Researcher: The target is TusB, a sulfurtransferase complex subunit from Alcanivorax, and the binder is a 91-residue minibinder.

Target sequence: MLHLLGFSPDDDNTRQRFSALYTPGDICVFTDAGLLLATRLELKGDGYLLAHASLQLPDSALPVIDHAGLITLIAEHGPCTSWY

Starting design: MSPPMQRMIDELAELLAKLSDEKAERVLRNSRQVYEQLVRAVVFEKNPGYPADASREEIERLAAKYGVALTEENRELFVRGVRERLAELRS

A model of the two together, with the target as the first chain:
């Protein structure tokens, strides 16, 4: 499963709901406020930073993708769920 | 159809034209997430100082203002438009 993570690190409710569904091998794409999660979340699978022109990327070694890269991930890895 | 909606349709169809039919259909089966992400890209493009943690309500308001409201009707229109454009590109 591919997860789009757009919630703030301070959103404990959404974090708990995500954690209940997040399983080993799931892919995470960090976007919007969720870019701040990239340095805090312990990944159980691959992770990506979705670049946005208005936002600075966190200090992370994760690969950076654009919206074409996101579409490719969805095409290759199937069901997508979003968390905001 | 609004200009941002037409641009979103054209750009996605051009990406899908490079994929197999199976992969293109997999993208379209996730159209809720795809549509929302492309709409958010339009909103942030038109508001370059906009904060990443902007409220969902404000994103929805701006999307509606730009003719790409986050509604089921618009998602269906977007998917139909993408399928039509993709068929043209593959003919």
């Amino acid at each position: 499963m591919l997860h789009l993570l757009g919630f703030s690190p301070d959103d404990d409710n959404t974090r708990q709901r995500f954690s209940a569904l997040y399983t080993p091998g799931d892919i995470c794409v960090f976007t919007d406020a969720g870019l701040l999660l990239a340095t805090r979340l312990e990944l159980k699978g691959d992770g990506y930073l979705l670049a946005h022109a208005s936002l600075q990327l966190p200090d992370s070694a994760l690969p950076v993708i654009d919206h074409a890269g996101l579409i490719t991930l969805i095409a290759e890895h199937g069901p997508c769920t979003s968390w905001y | 159809m609004s200009p941002p909606m037409q641009r979103m349709i054209d750009e996605l169809a051009e990406l899908l034209a490079k994929l197999s039919d199976e992969k293109a259909e997999r993208v379209l089966r996730n159209s809720r997430q795809v549509y929302e992400q492309l709409v958010r890209a339009v909103v942030f493009e038109k508001n370059p100082g906009y904060p990443a943690d902007a409220s969902r309500e404000e994103i929805e308001r701006l999307a509606a203002k730009y003719g790409v409201a986050l509604t089921e009707e618009n998602r269906e229109l977007f998917v139909r438009g993408v399928r039509e454009r993709l068929a043209e590109l593959r003919s």

How does the starting design sit on the target?

Modeller: All structures and outcomes here are computational predictions, not experimental measurements. The binder's second helix supplies most of the interface. Its Val27 and Val34, with Leu12 and Leu15 from the first helix, cover a helical target patch formed by Ala68, Ile71, Ile74 and Ala75. Binder Asn30 and Gln33 hydrogen-bond to the backbone of target Cys80.

Further along, binder Glu36, Gln37 and Arg40 gather around target Tyr84, and Arg40 forms a salt bridge with target Asp32. Binder Phe44 and the loop residue Ala52 also lie against that aspartate.

Researcher: With that design as the current lead, what does the binder swap Ala52Pro do?

Modeller: It is predicted to be tolerated, with no gain, so the current lead stays. Like alanine, proline in this loop touches target Asp32 and Leu55 and keeps a backbone hydrogen bond with target Ala33. The loop appears to accommodate the more rigid residue.

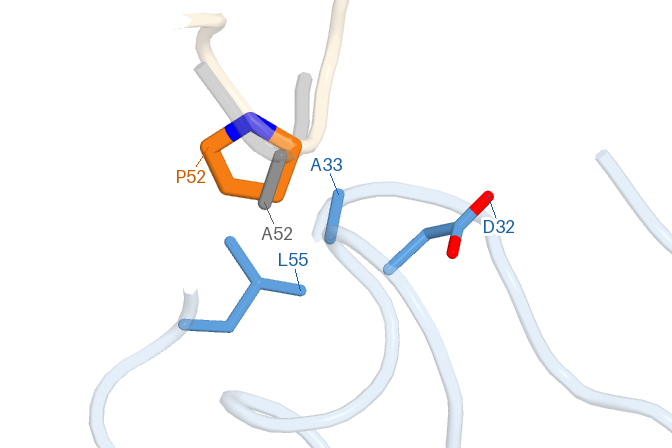
Ala52Pro, with the old side chain in gray, the new one in orange, and target Asp32, Ala33 and Leu55 in blue. Throughout, dashed lines are the polar contacts of just the one model drawn; the discussion ignores those that don't recur across predictions.

Researcher: What about Leu12Phe together with Ala41Glu?

Modeller: The modelled interface deteriorates, and neither swap is kept. In the first helix, phenylalanine meets target Ile71 as leucine does. In the second, glutamate keeps alanine's contact with target His67 and adds a hydrogen bond to target His52. However, binder Val34 loses target Ile71. The larger side chains may disturb the neighbouring fit, but their effects cannot be separated.

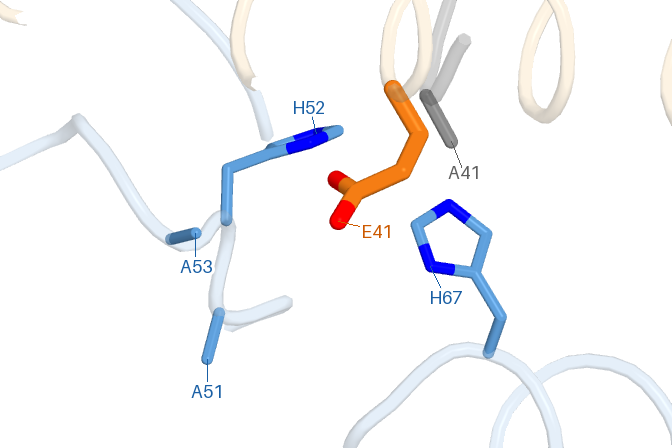
Ala41Glu, shown with target Ala51, His52, Ala53 and His67.

Researcher: How does Leu15Val fare?

Modeller: It is predicted to be advantageous and joins the current lead. Valine in the first helix touches the same target residues as leucine, Ala68 and Ile71. The gains come elsewhere: binder Gln37 hydrogen-bonds to target Thr31 and trades target Leu4 for Leu50, while binder Phe44 gains a backbone hydrogen bond to target Ser54. Perhaps the shorter side chain lets the binder settle differently.

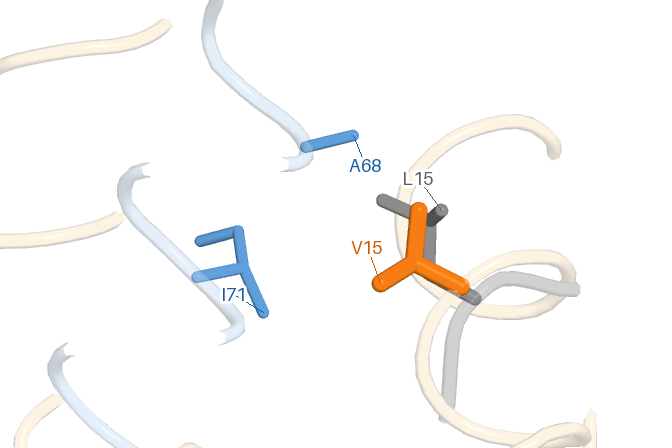
Leu15Val beside target Ala68 and Ile71.

Researcher: The next step is Glu36Ile. What happens?

Modeller: The modelled interface deteriorates sharply. Glutamate in the second helix rests against target Tyr84, whereas isoleucine finds no lasting contact. Binder Gln37 also loses target Thr31 and Leu50. A longer, flexible side chain may reach the tyrosine ring where a branched one cannot, however hydrophobic it is.

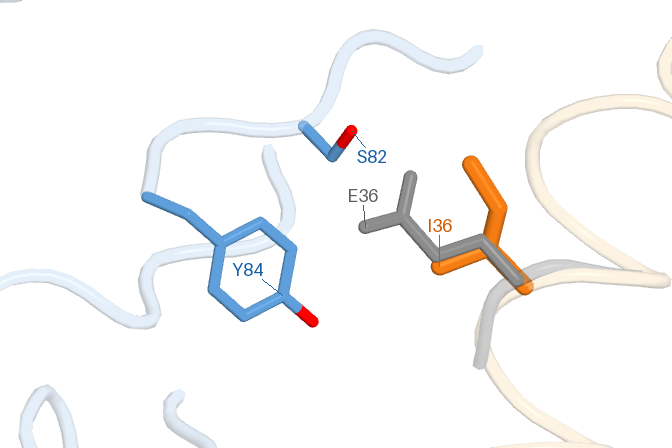
Glu36Ile with target Ser82 and Tyr84.

Researcher: And Arg40Leu combined with Ala41Gln?

Modeller: That pair is predicted to be severely damaging. Leucine still touches target Asp32 and Tyr84 but cannot form arginine's salt bridge. Glutamine hydrogen-bonds to target His67, which alanine only grazes in the current lead. Meanwhile, binder Glu36 loses target Tyr84, and binder Ala52 loses target Asp32. The missing charge pair is a plausible cause, though this step does not isolate it.

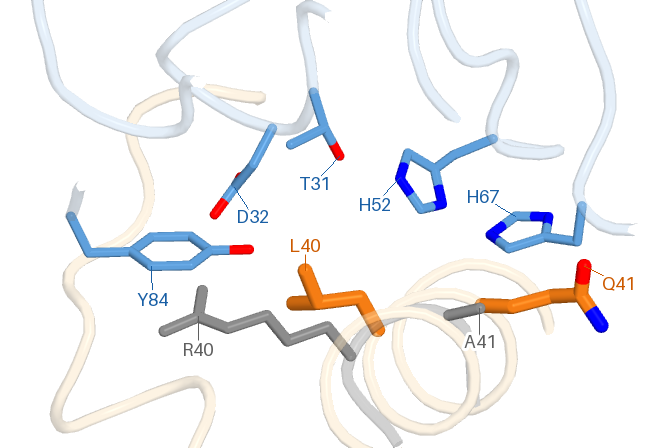
Arg40Leu and Ala41Gln among target Thr31, Asp32, His52, His67 and Tyr84.

Researcher: What does Gln37Glu do?

Modeller: It is predicted to be damaging. In the current lead, this second-helix glutamine hydrogen-bonds to target Thr31, His52 and Tyr84. Glutamate retains only the bond to Tyr84 and lies against target Leu4 and Leu70. Its shape is similar, but it lacks the amide's hydrogen-bond donor, and placing a charge among leucines is probably costly.

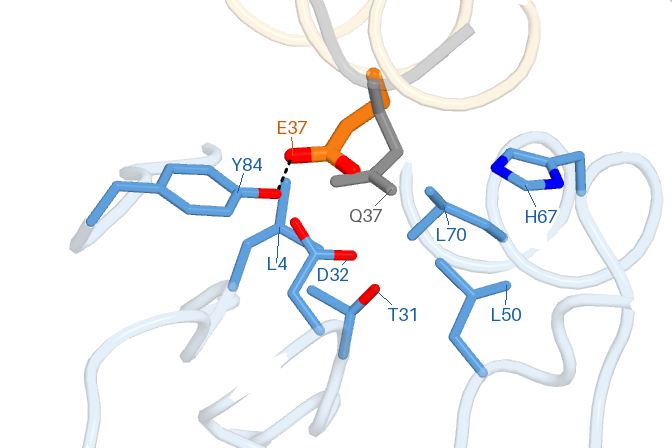
Gln37Glu with nearby target residues including Leu4, Thr31, Leu50, Leu70 and Tyr84.

Researcher: How about Val27Ala with Leu38Met?

Modeller: The modelled interface deteriorates greatly. Binder Val27 spans target Ile71, Ile74 and Ala75, while alanine reaches only Ala75. Further along the same binder helix, methionine fails to maintain leucine's contact with target His67. Both swaps thin the packing against the target helix, so either or both could be responsible.

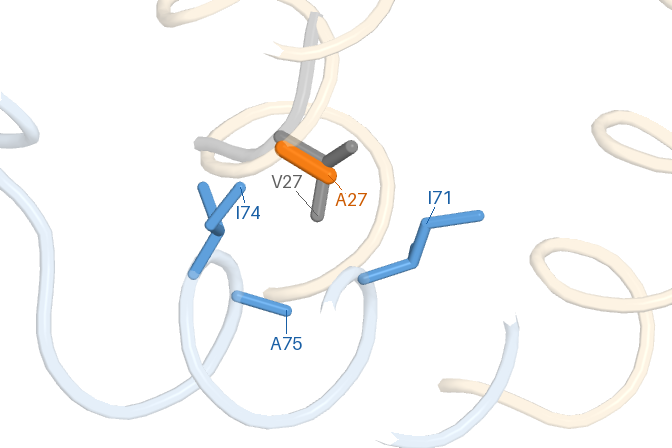
Val27Ala opposite target Ile71, Ile74 and Ala75.

Researcher: What is the result for Asn30Ile?

Modeller: It is predicted to be highly damaging. Isoleucine keeps asparagine's contacts with target Ile74 and Cys80, but its side chain cannot hydrogen-bond to the Cys80 backbone. Binder Gln33, a helical turn away, also loses its packing against that cysteine. The cause could be the missing bond or an awkward branched shape, and this step alone cannot distinguish them.

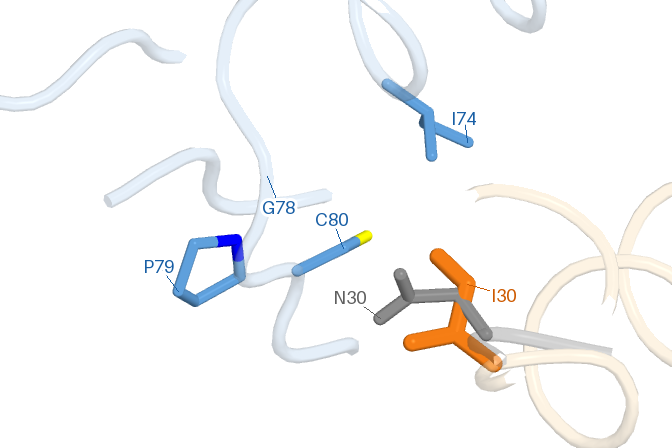
Asn30Ile with target Ile74, Gly78, Pro79 and Cys80.

Researcher: What about Ala41Gln paired with Ala52Tyr?

Modeller: The modelled interface deteriorates, so both alanines stay. Glutamine again hydrogen-bonds to target His67. Tyrosine preserves the loop's contacts, extends to target Leu35 and Leu36, and hydrogen-bonds to the backbone of target Gln56. Against these gains, binder Val15 loses target Ala68. The contacts do not readily explain the result, and neither swap can be blamed alone.

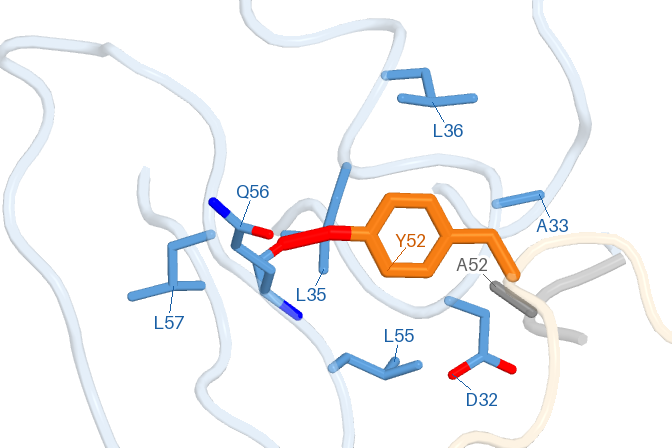
Ala52Tyr with target residues including Asp32, Ala33, Leu35, Leu36, Leu55 and Gln56.

Researcher: How does Glu11Phe fare?

Modeller: The modelled interface improves, and Phe11 joins Val15 in the current lead. Glutamate at this first-helix position has no stable partner on the target. Phenylalanine lies against target His67 and Ala68, and binder Gln37 gains a hydrogen bond to that histidine. An uncharged ring seems to suit this edge of the hydrophobic patch better than a carboxylate does.

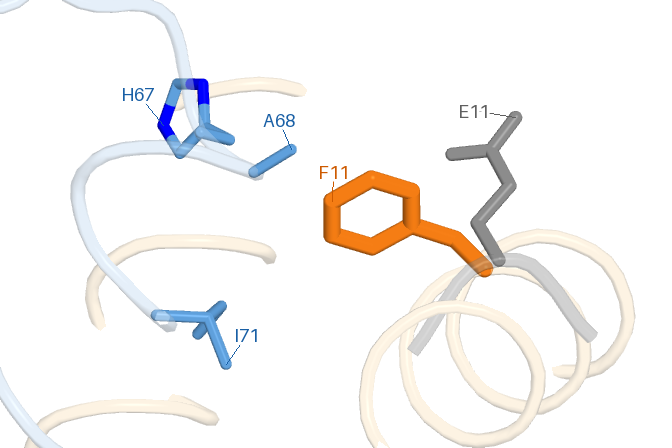
Glu11Phe beside target His67, Ala68 and Ile71.

Researcher: And Leu19Met?

Modeller: The modelled interface holds steady, and the swap is not carried forward. From the loop after the binder's first helix, leucine just brushes target Ala75, while methionine makes fuller contact. That peripheral packing apparently adds little.

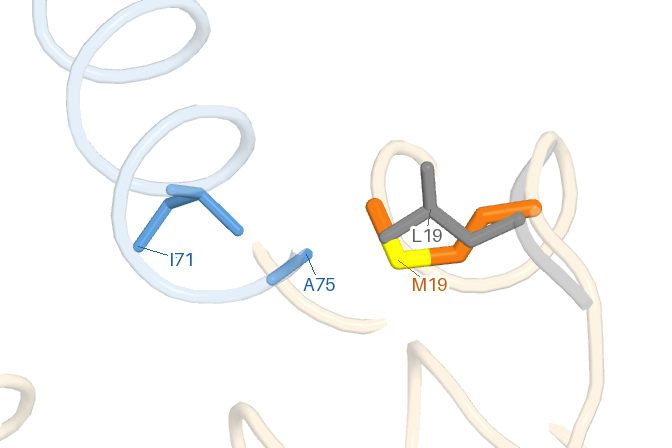
Leu19Met with target Ile71 and Ala75.

Researcher: What does Asn30Met do?

Modeller: It is predicted to be tolerated, though the current lead keeps asparagine. Methionine gives up the hydrogen bond to target Cys80, retains contact with target Ile74 and Cys80, and adds Pro79. The bond is therefore dispensable in this variant. Isoleucine's poor showing may instead reflect its branching near the backbone, or its lack of the compensating contact that flexible methionine finds.

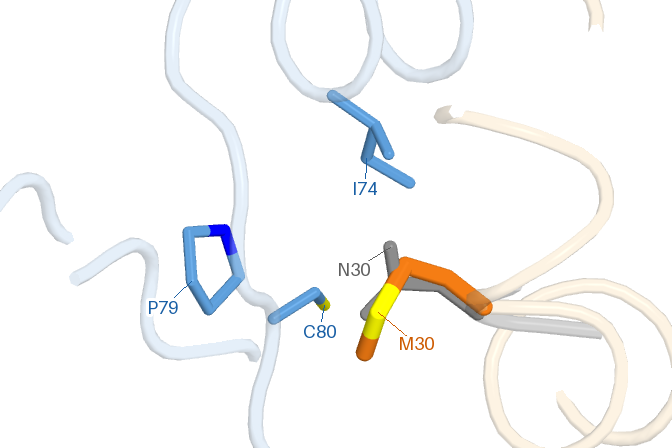
Asn30Met alongside target Ile74, Pro79 and Cys80.

Researcher: The next step combines Gln37Ala and Tyr50Leu. What happens?

Modeller: The pair is predicted to be advantageous, and both swaps enter the current lead. Alanine gives up glutamine's hydrogen bonds to target Thr31, His52, His67 and Tyr84, leaving only faint contacts. Binder loop position 50 skims target Leu55 with either side chain, while binder Ala41 now sits against target His67.

Burying a polar group means stripping away its water, so glutamine's bonds may not repay their cost, and alanine may allow a closer fit. That is an inference, and the loop swap could also account for the gain.

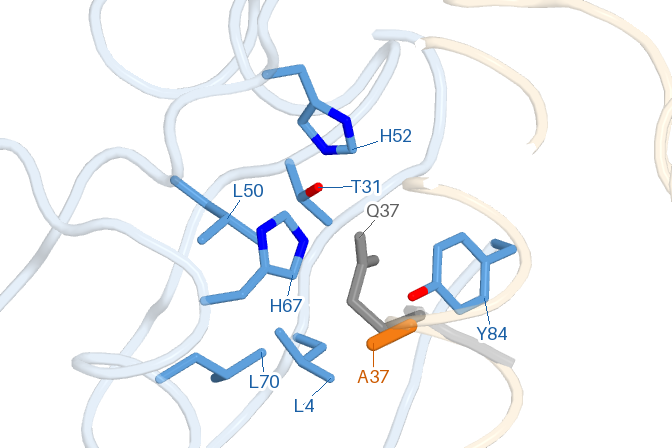
Gln37Ala with target residues including Thr31, His52, His67 and Tyr84.

Researcher: How about Arg40Lys?

Modeller: It is predicted to be damaging. Lysine keeps both the salt bridge to target Asp32 and the contact with target Tyr84. Elsewhere, binder Val15 loses target Ala68, binder Gln33 loses target Thr81, and binder Arg26 loses a hydrogen bond to the backbone of target Glu76. Positive charge alone seems insufficient, and arginine's reach and broad, flat tip may position the helix better.

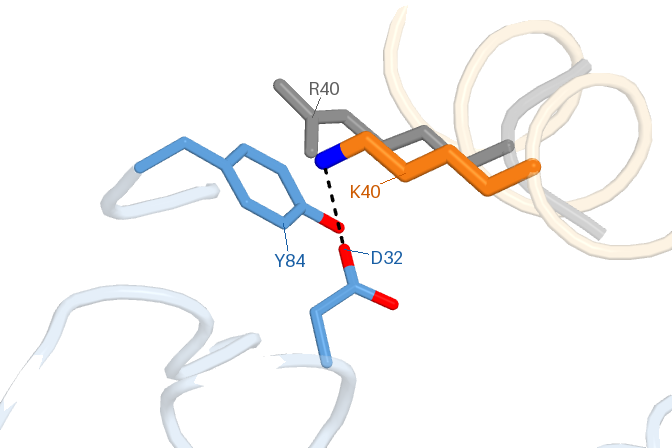
Arg40Lys with target Asp32 and Tyr84.

Researcher: What is the outcome for Phe11Tyr?

Modeller: The swap is predicted to be tolerated, without displacing the current lead. Tyrosine keeps the ring's contacts with target His67 and Ala68, reaches target Ile71, and hydrogen-bonds to the Ala68 backbone. Binder Val34 loses its own contact with Ile71, so gains and losses may cancel.

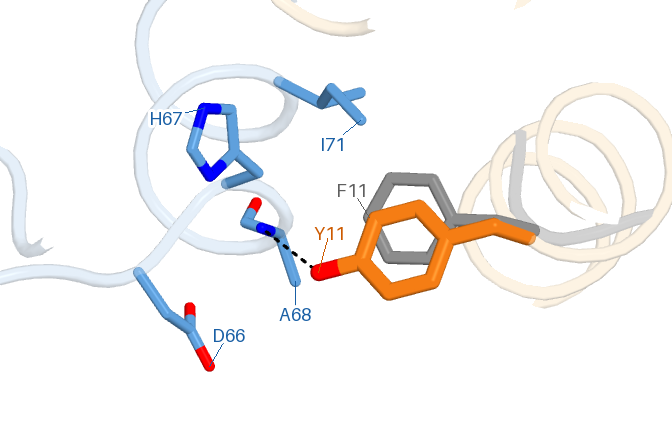
Phe11Tyr near target Asp66, His67, Ala68 and Ile71.

Researcher: And Phe11His?

Modeller: The modelled interface fares about the same, so phenylalanine stays. Histidine makes only glancing contact with target His67, Ala68 and Ile71, and binder Val34 again loses Ile71. Since all three rings perform alike, snug packing here may matter less than replacing the original glutamate with a largely uncharged residue.

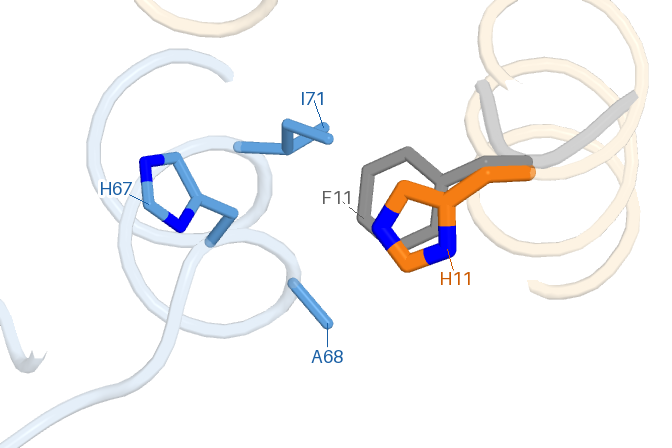
Phe11His with target His67, Ala68 and Ile71.

Researcher: What does Lys23Ile do?

Modeller: It is predicted to be tolerated, and the current lead is unchanged. Lysine, early in the second helix, now forms a salt bridge with target Glu76, which isoleucine exchanges for contact with target Ala75. Binder Arg26 also loses its bond to the Glu76 backbone, and binder Val15 loses target Ala68. A salt bridge at the rim may be worth little because water competes for both charges.

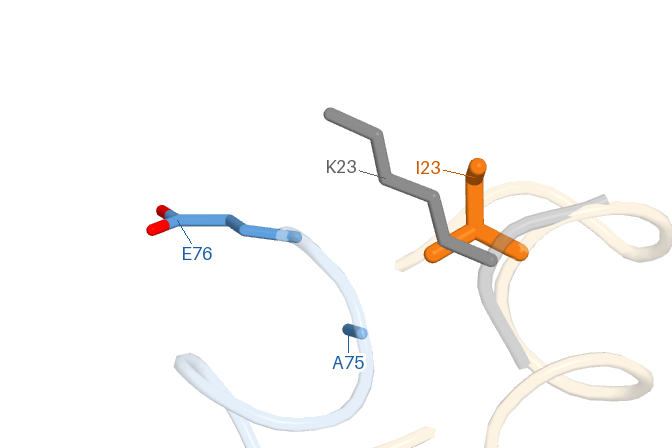
Lys23Ile beside target Ala75 and Glu76.

Researcher: How does Val34Ser fare?

Modeller: The modelled interface deteriorates severely, and the binder shifts on the target. Valine in the middle of the second helix rests on target Ile71, whereas serine hydrogen-bonds to the backbone of target Cys80. Binder Arg26, Val27 and Asn30 lose packing against target Ala75, Ile71 and Ile74, respectively, while binder Asn30 and Gln33 pick up target Pro79. A small polar side chain here seems to favor a placement that covers the hydrophobic patch less well.

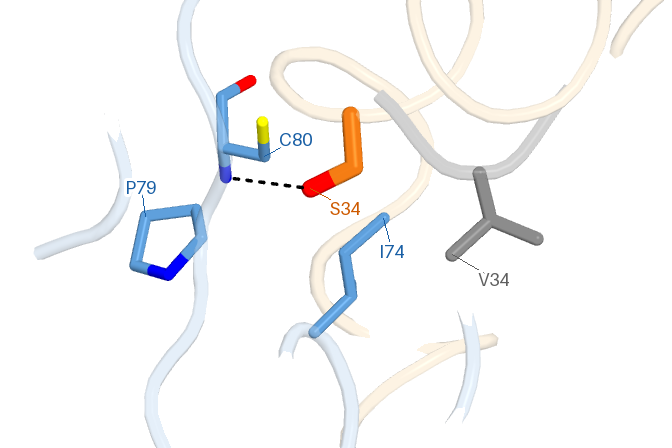
Val34Ser, with the old binder laid onto the new pose, alongside target Ile74, Pro79 and Cys80.

Researcher: What about Leu16Phe?

Modeller: It is predicted to be tolerated but is not kept. Both side chains at this first-helix position only graze target Ile71. Binder Asn30 gains contact with target Pro79, with no evident benefit.

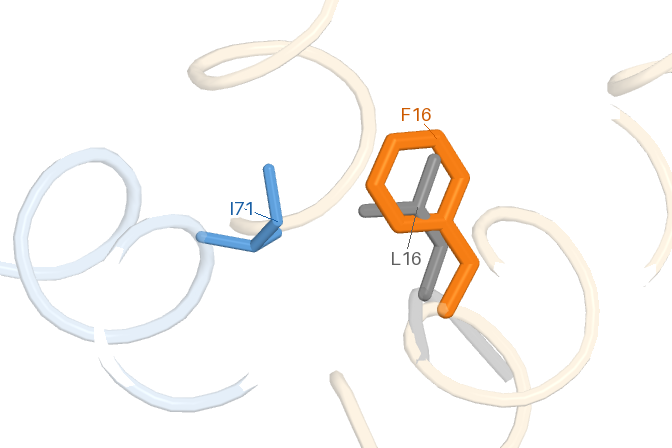
Leu16Phe with target Ile71.

Researcher: Which design comes out best overall?

Modeller: The one carrying Glu11Phe, Leu15Val, Gln37Ala and Tyr50Leu. It is predicted to be far better than the start, and its interface is modelled with confidence.

Final design: MSPPMQRMIDFLAEVLAKLSDEKAERVLRNSRQVYEALVRAVVFEKNPGLPADASREEIERLAAKYGVALTEENRELFVRGVRERLAELRS

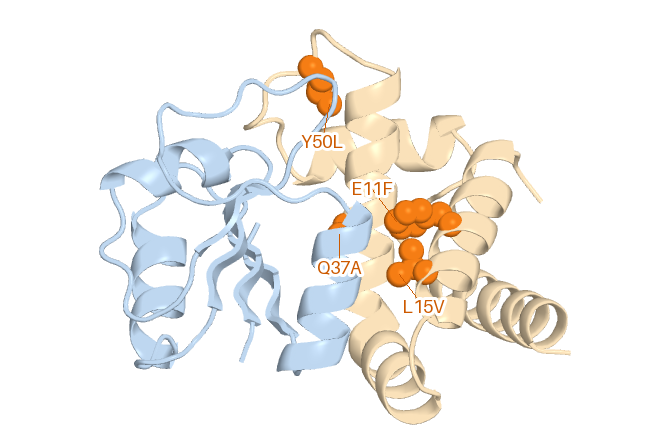
The whole final complex, with the target in pale blue, the binder in pale orange and the side chains that differ from the start as orange spheres.

Researcher: So what does this target want from a binder?

Modeller: The predictions favor compact hydrophobic cover over target Ala68, Ile71, Ile74 and Ala75, supplied by binder Leu12, Val15, Val27 and Val34. Beside it, binder position 11 does about equally well with phenylalanine, tyrosine or histidine. Around target Asp32 and Tyr84, they favor binder Arg40 and Glu36, with Phe44 and the Ala52 backbone engaging the target's loops. Along target Cys80, binder Gln33 provides a hydrogen bond, and position 30 accepts asparagine or methionine. Alanine looks suitable at binder positions 37 and 41, although that evidence comes from paired swaps.

In the binder, the predictions argue against serine at 34, isoleucine at 30 or 36, glutamate at 37 and lysine at 40. Paired swaps also suggest caution about shrinking Val27 or enlarging Ala41. Added contacts and hydrogen bonds often bring no predicted gain, so each swap is best judged by how the whole interface fits around it.